The starting design is a 72-residue minibinder against a bacterial SnoaL-like domain-containing protein.

Target sequence: MSNIQLIEKVYETFAAGDMDGWASLHTSDFEFKYLGNLPFSGTFVGPQNAINECFSNIPKYLENFLVTPKRMFECEDTVFVHIHMTATNLDTEAMHMFVVNEGRVKKFQGFDNTGLMTEAFINNN

Starting design: PKYIIELLEKGEFDEVEIELERLVKAVKEPERKELAEAALEFMEGGFLVIAQGDEEQIRKAVKSMRHQIEKI

The binder lays helices 3 and 4 across the target's strands. Its Phe42 and Val49 meet a hydrophobic patch formed by target Phe73, Phe80, Met95 and Phe111, with salt bridges to target Arg71, Glu76 and Asp77 alongside. Every structure and binding outcome here is computed, not measured.

## Design 1: K60L

Binder Lys60, on helix 4, forms a salt bridge with target Asp77, hydrogen-bonds to Thr78 and rests against Phe80. After K60L, the predicted affinity for the target is higher. Leucine keeps only the Phe80 contact, which suggests that a helix-friendly hydrophobic residue is worth more here than the polar links. This design becomes the incumbent.

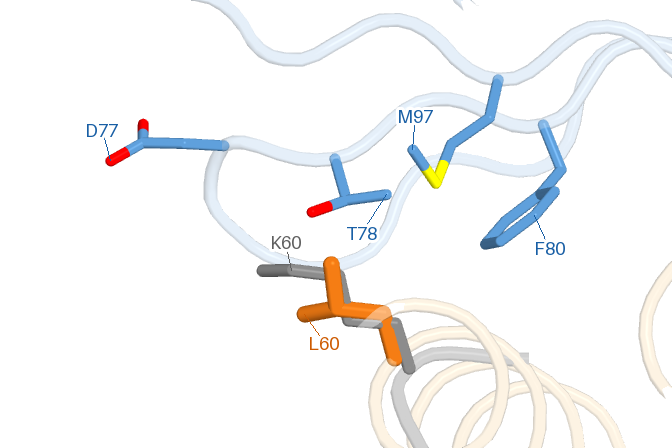
K60L near target Asp77, Thr78, Phe80 and Met97, with the old side chain gray, the new one orange and target residues blue. These views use one predicted model apiece and draw its polar contacts as dashes; the text goes by what most predictions agree on, which may be fewer bonds.

## Design 2: S64V

Binder Ser64, a turn further along, touches target Phe80. Modelled binding under S64V is impaired. Valine also reaches target Phe73 and Cys75, but binder Glu41, Ala61 and His67 lose their respective contacts with Phe73, Phe80 and Cys75. In this background, the branched side chain may unsettle its neighbours. The incumbent stays.

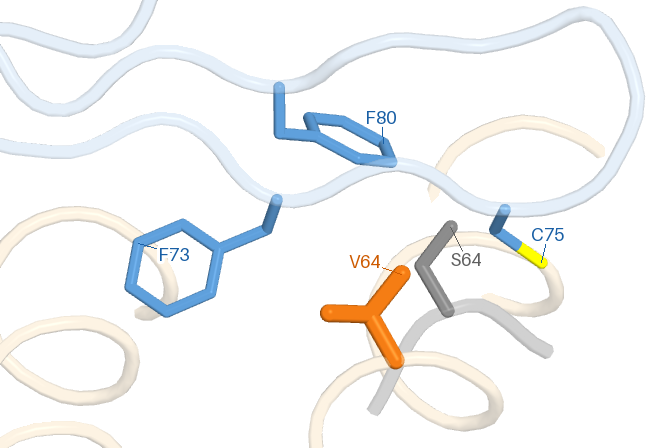
S64V with target Phe73, Cys75 and Phe80.

## Design 3: E41W

Binder Glu41, on helix 3, lies against target Arg71, Phe73 and His82, making a salt bridge to the arginine and a hydrogen bond to the histidine. The predicted interaction between the target and the E41W variant suffers greatly. Tryptophan keeps the hydrogen bond and reaches target Lys70, but loses Phe73 and the salt bridge. Binder Glu34 and Ala38 also part from Arg71, so the indole is probably too bulky for this site. The mutation is dropped.

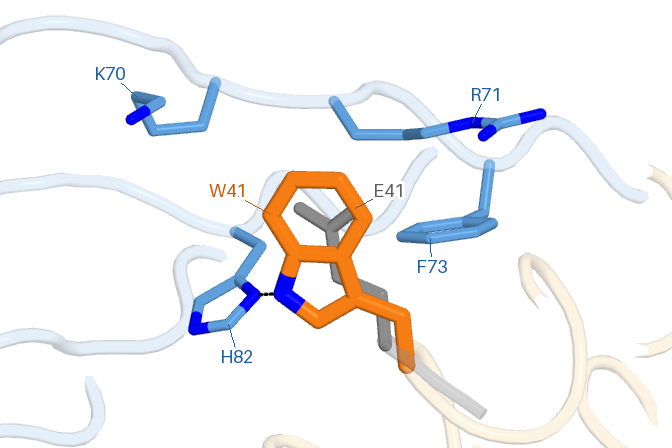
E41W with target Lys70, Arg71, Phe73 and His82.

## Design 4: F42Q and Q68R

Binder Phe42 nestles among target Phe73, Phe80 and Met95, while binder Gln68 meets Phe73 from helix 4. After F42Q and Q68R, the computed affinity is far lower. Gln42 retains only Phe73, and Arg68, still touching that ring, brings positive charge close to target Arg71. Lost hydrophobic packing and repulsion could both contribute. Neither mutation is kept.

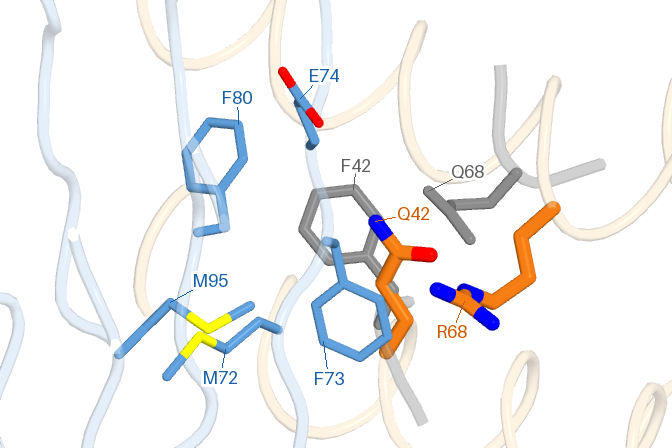
F42Q and Q68R with target Met72, Phe73, Glu74, Phe80 and Met95.

## Design 5: L60V

The incumbent's Leu60 leans on target Phe80. Predicted binding under L60V is impaired. Valine touches target Thr78 and Met97 as well as Phe80, so the contacts do not explain the decline. Its weaker preference for helices may be responsible. Leu60 stays.

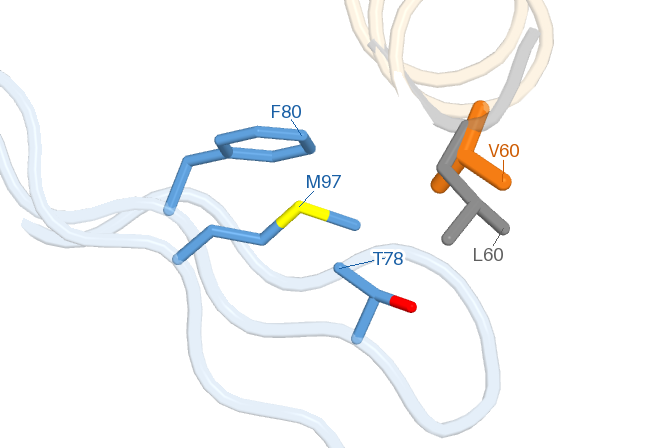
L60V with target Thr78, Phe80 and Met97.

## Design 6: G45F and S64V

Binder Gly45, on helix 3, only grazes target Met95, and binder Ser64 touches Phe80. The modelled interaction between the target and this double variant benefits. Phe45 reaches target His82 and Glu93, while Val64 sits among Phe73, Cys75, Thr78 and Phe80, this time without costing its neighbours their contacts. Since S64V alone is unfavorable, the gain appears to need G45F, whether by itself or through cooperation with valine. Replacing glycine plausibly fills a gap and steadies the helix. Both mutations enter the incumbent.

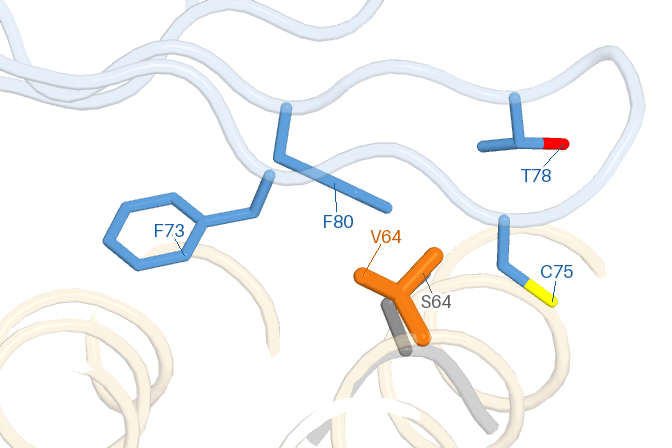
S64V with target Phe73, Cys75, Thr78 and Phe80.

## Design 7: Q52R and Q68N

Binder Gln52, on helix 3, contacts target Phe111 and hydrogen-bonds to the Asp112 backbone; binder Gln68 rests on Phe73. After Q52R and Q68N, the predicted affinity is much lower. Arg52 keeps the old contacts and adds a bond to the Phe111 backbone, whereas Asn68 scarcely reaches Phe73. Target Thr78 also trades binder Val64 for Leu60. The shortened residue 68 is a plausible cause, though its effect is not isolated. The incumbent stands.

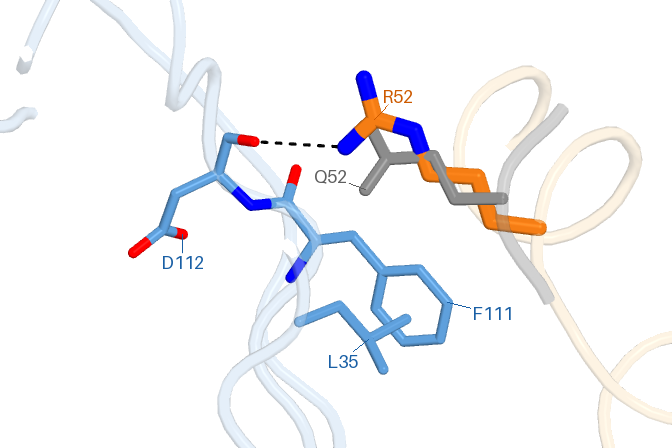
Q52R with target Leu35, Phe111 and Asp112.

## Design 8: A38K

Binder Ala38, on helix 3, sits against target Arg71. Computed binding under A38K is roughly preserved. Lysine keeps that contact, reaches target Phe73 and hydrogen-bonds to the Met72 backbone. The cost of ordering a flexible, charged side chain may cancel these additions. Ala38 remains.

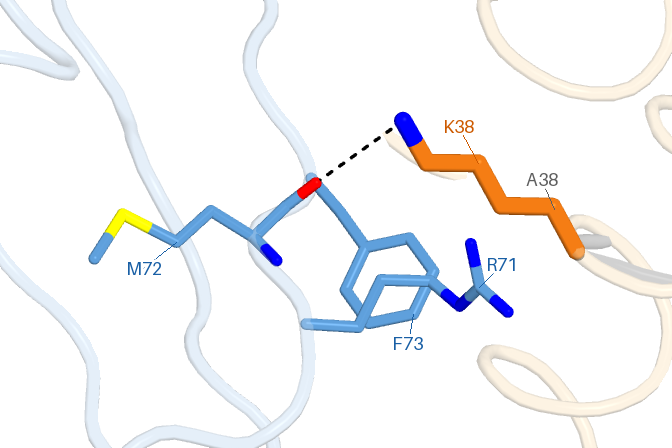
A38K with target Arg71, Met72 and Phe73.

## Design 9: V49S

Binder Val49, on helix 3, fits among target Phe80, Met95 and Phe111. The predicted interaction between the target and the V49S variant suffers. Serine holds only Phe111, and binder Leu48 leaves target Ala94. New contacts elsewhere, including a salt bridge from binder Glu56 to target Lys107, apparently cannot make up for a small polar residue facing this greasy patch. Val49 stays.

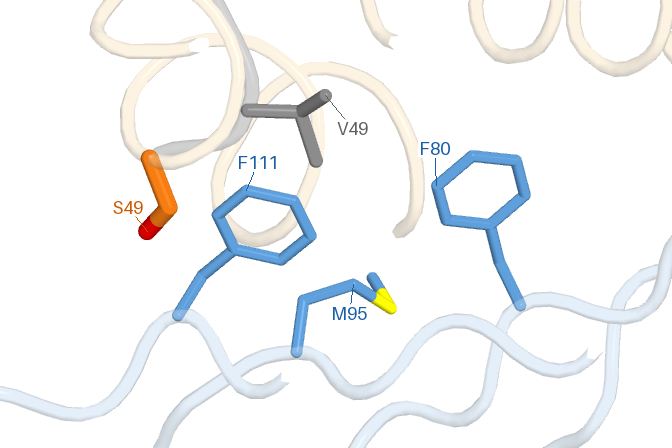
V49S with target Phe80, Met95 and Phe111.

## Design 10: E41Y

Binder Glu41 still pairs with target Arg71, touches Phe73 and hydrogen-bonds to His82. After E41Y, the expected affinity is about the same. Tyrosine keeps these partners and the hydrogen bond, but not the salt bridge. Binder Ala38 loses Arg71, while binder Phe45 and Leu48 gain target Met95 and Leu60 gains Met97. The charge therefore seems replaceable, and tryptophan's earlier result more likely reflects its shape, although the backgrounds differ. The incumbent keeps Glu41.

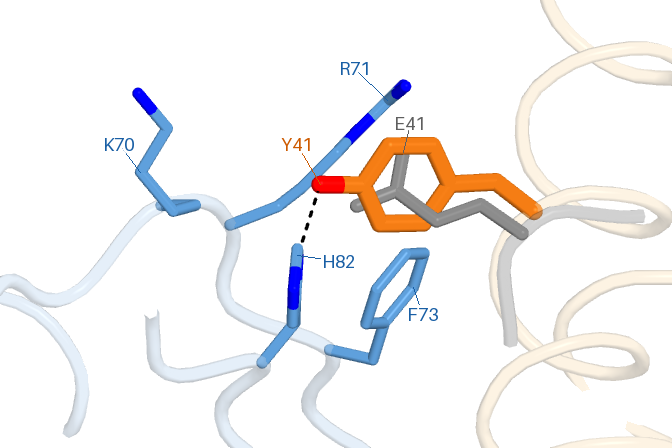
E41Y with target Lys70, Arg71, Phe73 and His82.

## Design 11: F45E and L60P

Binder Phe45 covers target His82 and Glu93, and binder Leu60 meets Phe80. Modelled binding under F45E and L60P is impaired. Glu45 keeps His82 but places a negative charge beside Glu93. Pro60 still touches Phe80, yet proline tends to distort helices. Either effect could account for the decline, and both mutations are discarded.

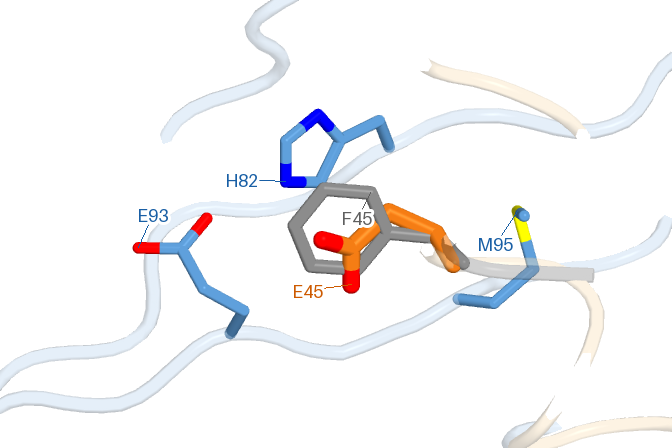
F45E with target His82, Glu93 and Met95.

## Design 12: V64Q and Q68F

Binder Val64 contacts target Phe73, Cys75, Thr78 and Phe80, with binder Gln68 also on Phe73. The computed interaction between the target and this variant suffers badly. Gln64 loses Thr78 and Phe80, while Phe68 finds no partner beyond Phe73. Binder Phe45 and Leu48 gain contacts, but Ala38, Gln57 and His67 lose some. A longer polar residue at 64 or a bulky ring at 68 may shift the helices. The incumbent is unchanged.

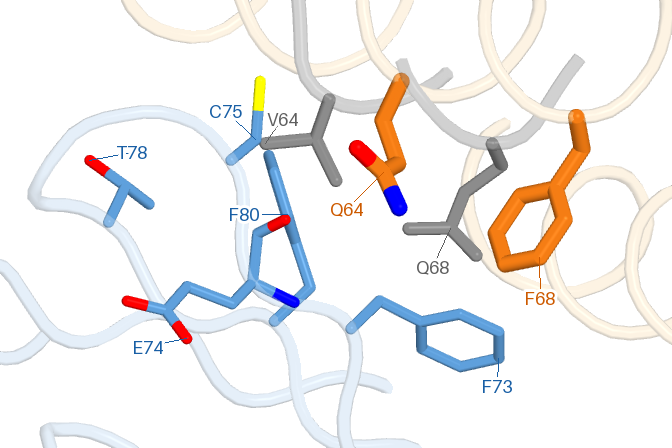
V64Q and Q68F with target Phe73, Glu74, Cys75, Thr78 and Phe80.

## Design 13: Q57A and A61F

On helix 4, binder Gln57 touches target Met97 and Phe111 and hydrogen-bonds to Gln109, while binder Ala61 meets Phe80. After Q57A and A61F, the predicted affinity is higher. Ala57 keeps Phe111, and Phe61 lies against Phe80. Binder Gln52 now reaches target Leu35 and hydrogen-bonds to Gln109 and the Gly110 backbone. Shrinking one side chain while enlarging the other may seat the binder better, but neither can be credited alone. Both join the incumbent.

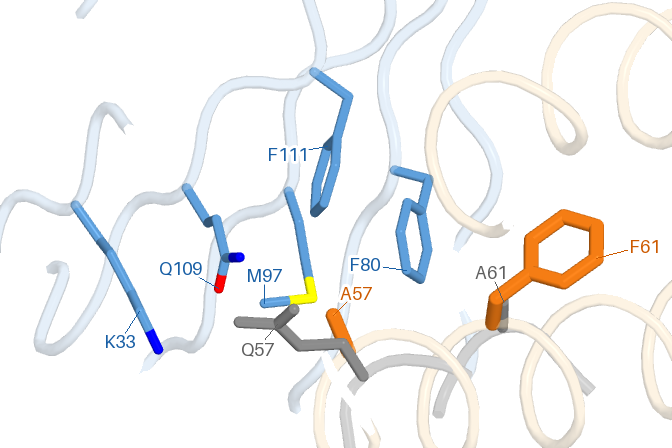
Q57A and A61F with target Lys33, Phe80, Met97, Gln109 and Phe111.

## Design 14: Q52A

Binder Gln52 now touches target Leu35 and Phe111 and bonds to Gln109 and the Gly110 backbone. Predicted binding under Q52A is essentially preserved. Alanine retains only Phe111, and binder Asp54 also loses its hydrogen bond to Gln109. These polar links may offer little over bonds to water. The mutation is not carried forward.

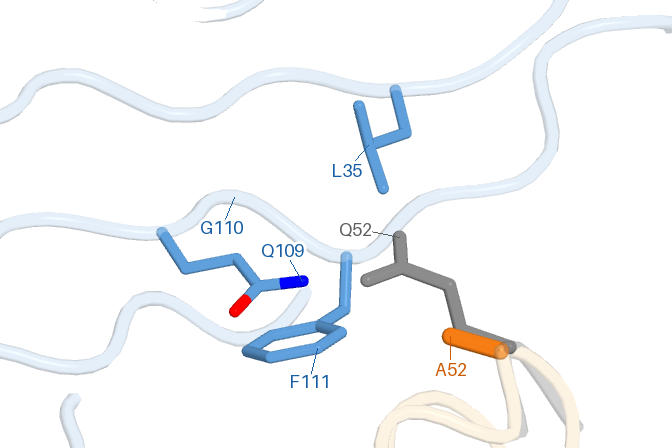
Q52A with target Leu35, Gln109, Gly110 and Phe111.

## Design 15: Q52H

Binder Gln52 again starts in contact with target Leu35, Gln109, Gly110 and Phe111. The modelled interaction between the target and the Q52H variant is largely unaffected. Histidine merely brushes Gln109 and Phe111, and the bond from binder Asp54 to Gln109 again disappears. This supports the inference that position 52 contributes little here. The incumbent keeps glutamine.

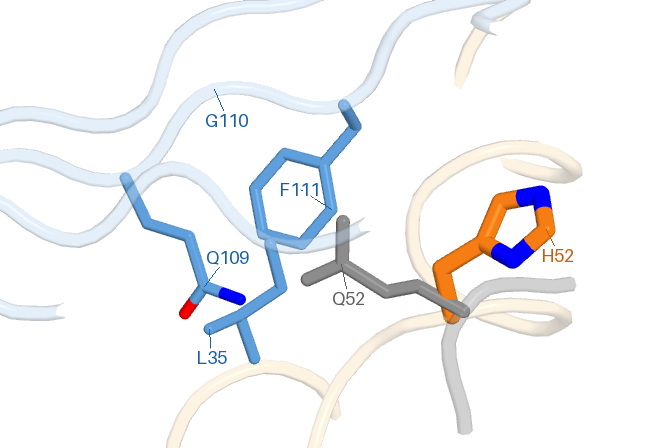
Q52H with target Leu35, Gln109, Gly110 and Phe111.

## Design 16: F45M

Binder Phe45 rests on target His82 and Glu93. After F45M, the computed affinity is about the same. Methionine keeps both and extends to target Ala94 and Met95, suggesting that hydrophobic bulk matters more here than an aromatic ring. Phe45 stays.

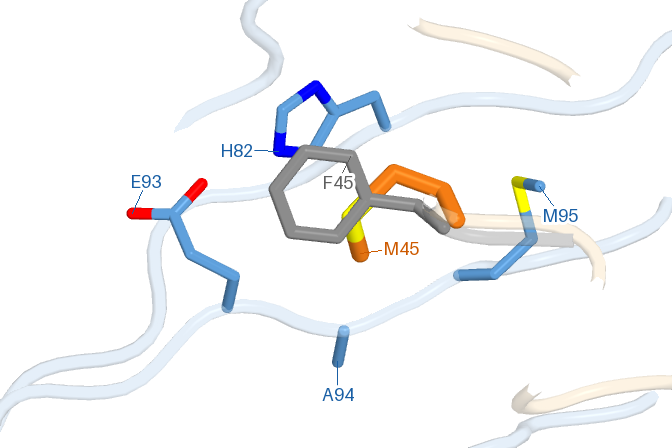
F45M with target His82, Glu93, Ala94 and Met95.

## The final design

The overall best is design 13, carrying G45F, Q57A, K60L, A61F and S64V. It is predicted to bind far better than the start, and its interface is modelled with confidence.

Final sequence: PKYIIELLEKGEFDEVEIELERLVKAVKEPERKELAEAALEFMEFGFLVIAQGDEEAIRLFVKVMRHQIEKI

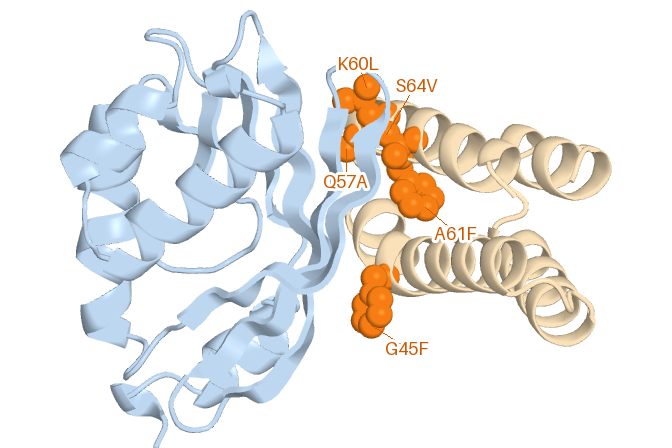
The final complex, with the target pale blue, the binder pale orange and side chains that differ from the start as orange spheres.

The predictions favor hydrophobic coverage of the target's strands around Phe73, Phe80, Met95 and Phe111. On binder helix 3, that means Phe42, Val49 and a large nonpolar residue at 45, either phenylalanine or methionine. On helix 4, they favor leucine over lysine or valine at 60, Val64 when accompanied by Phe45, and small Ala57 together with aromatic Phe61. Binder position 41 accepts glutamate or tyrosine against target Arg71 and His82, while 38 and 52 tolerate the single mutations tried.

The predictions disfavor tryptophan at binder position 41 and serine at 49. Paired mutations also argue, less directly, against polar replacements for Phe42 or Val64, proline within helix 4, and like charges beside target Arg71 or Glu93. Binder Gln68 is best left in place: every design that changes it is predicted to bind far worse, although it never changes alone.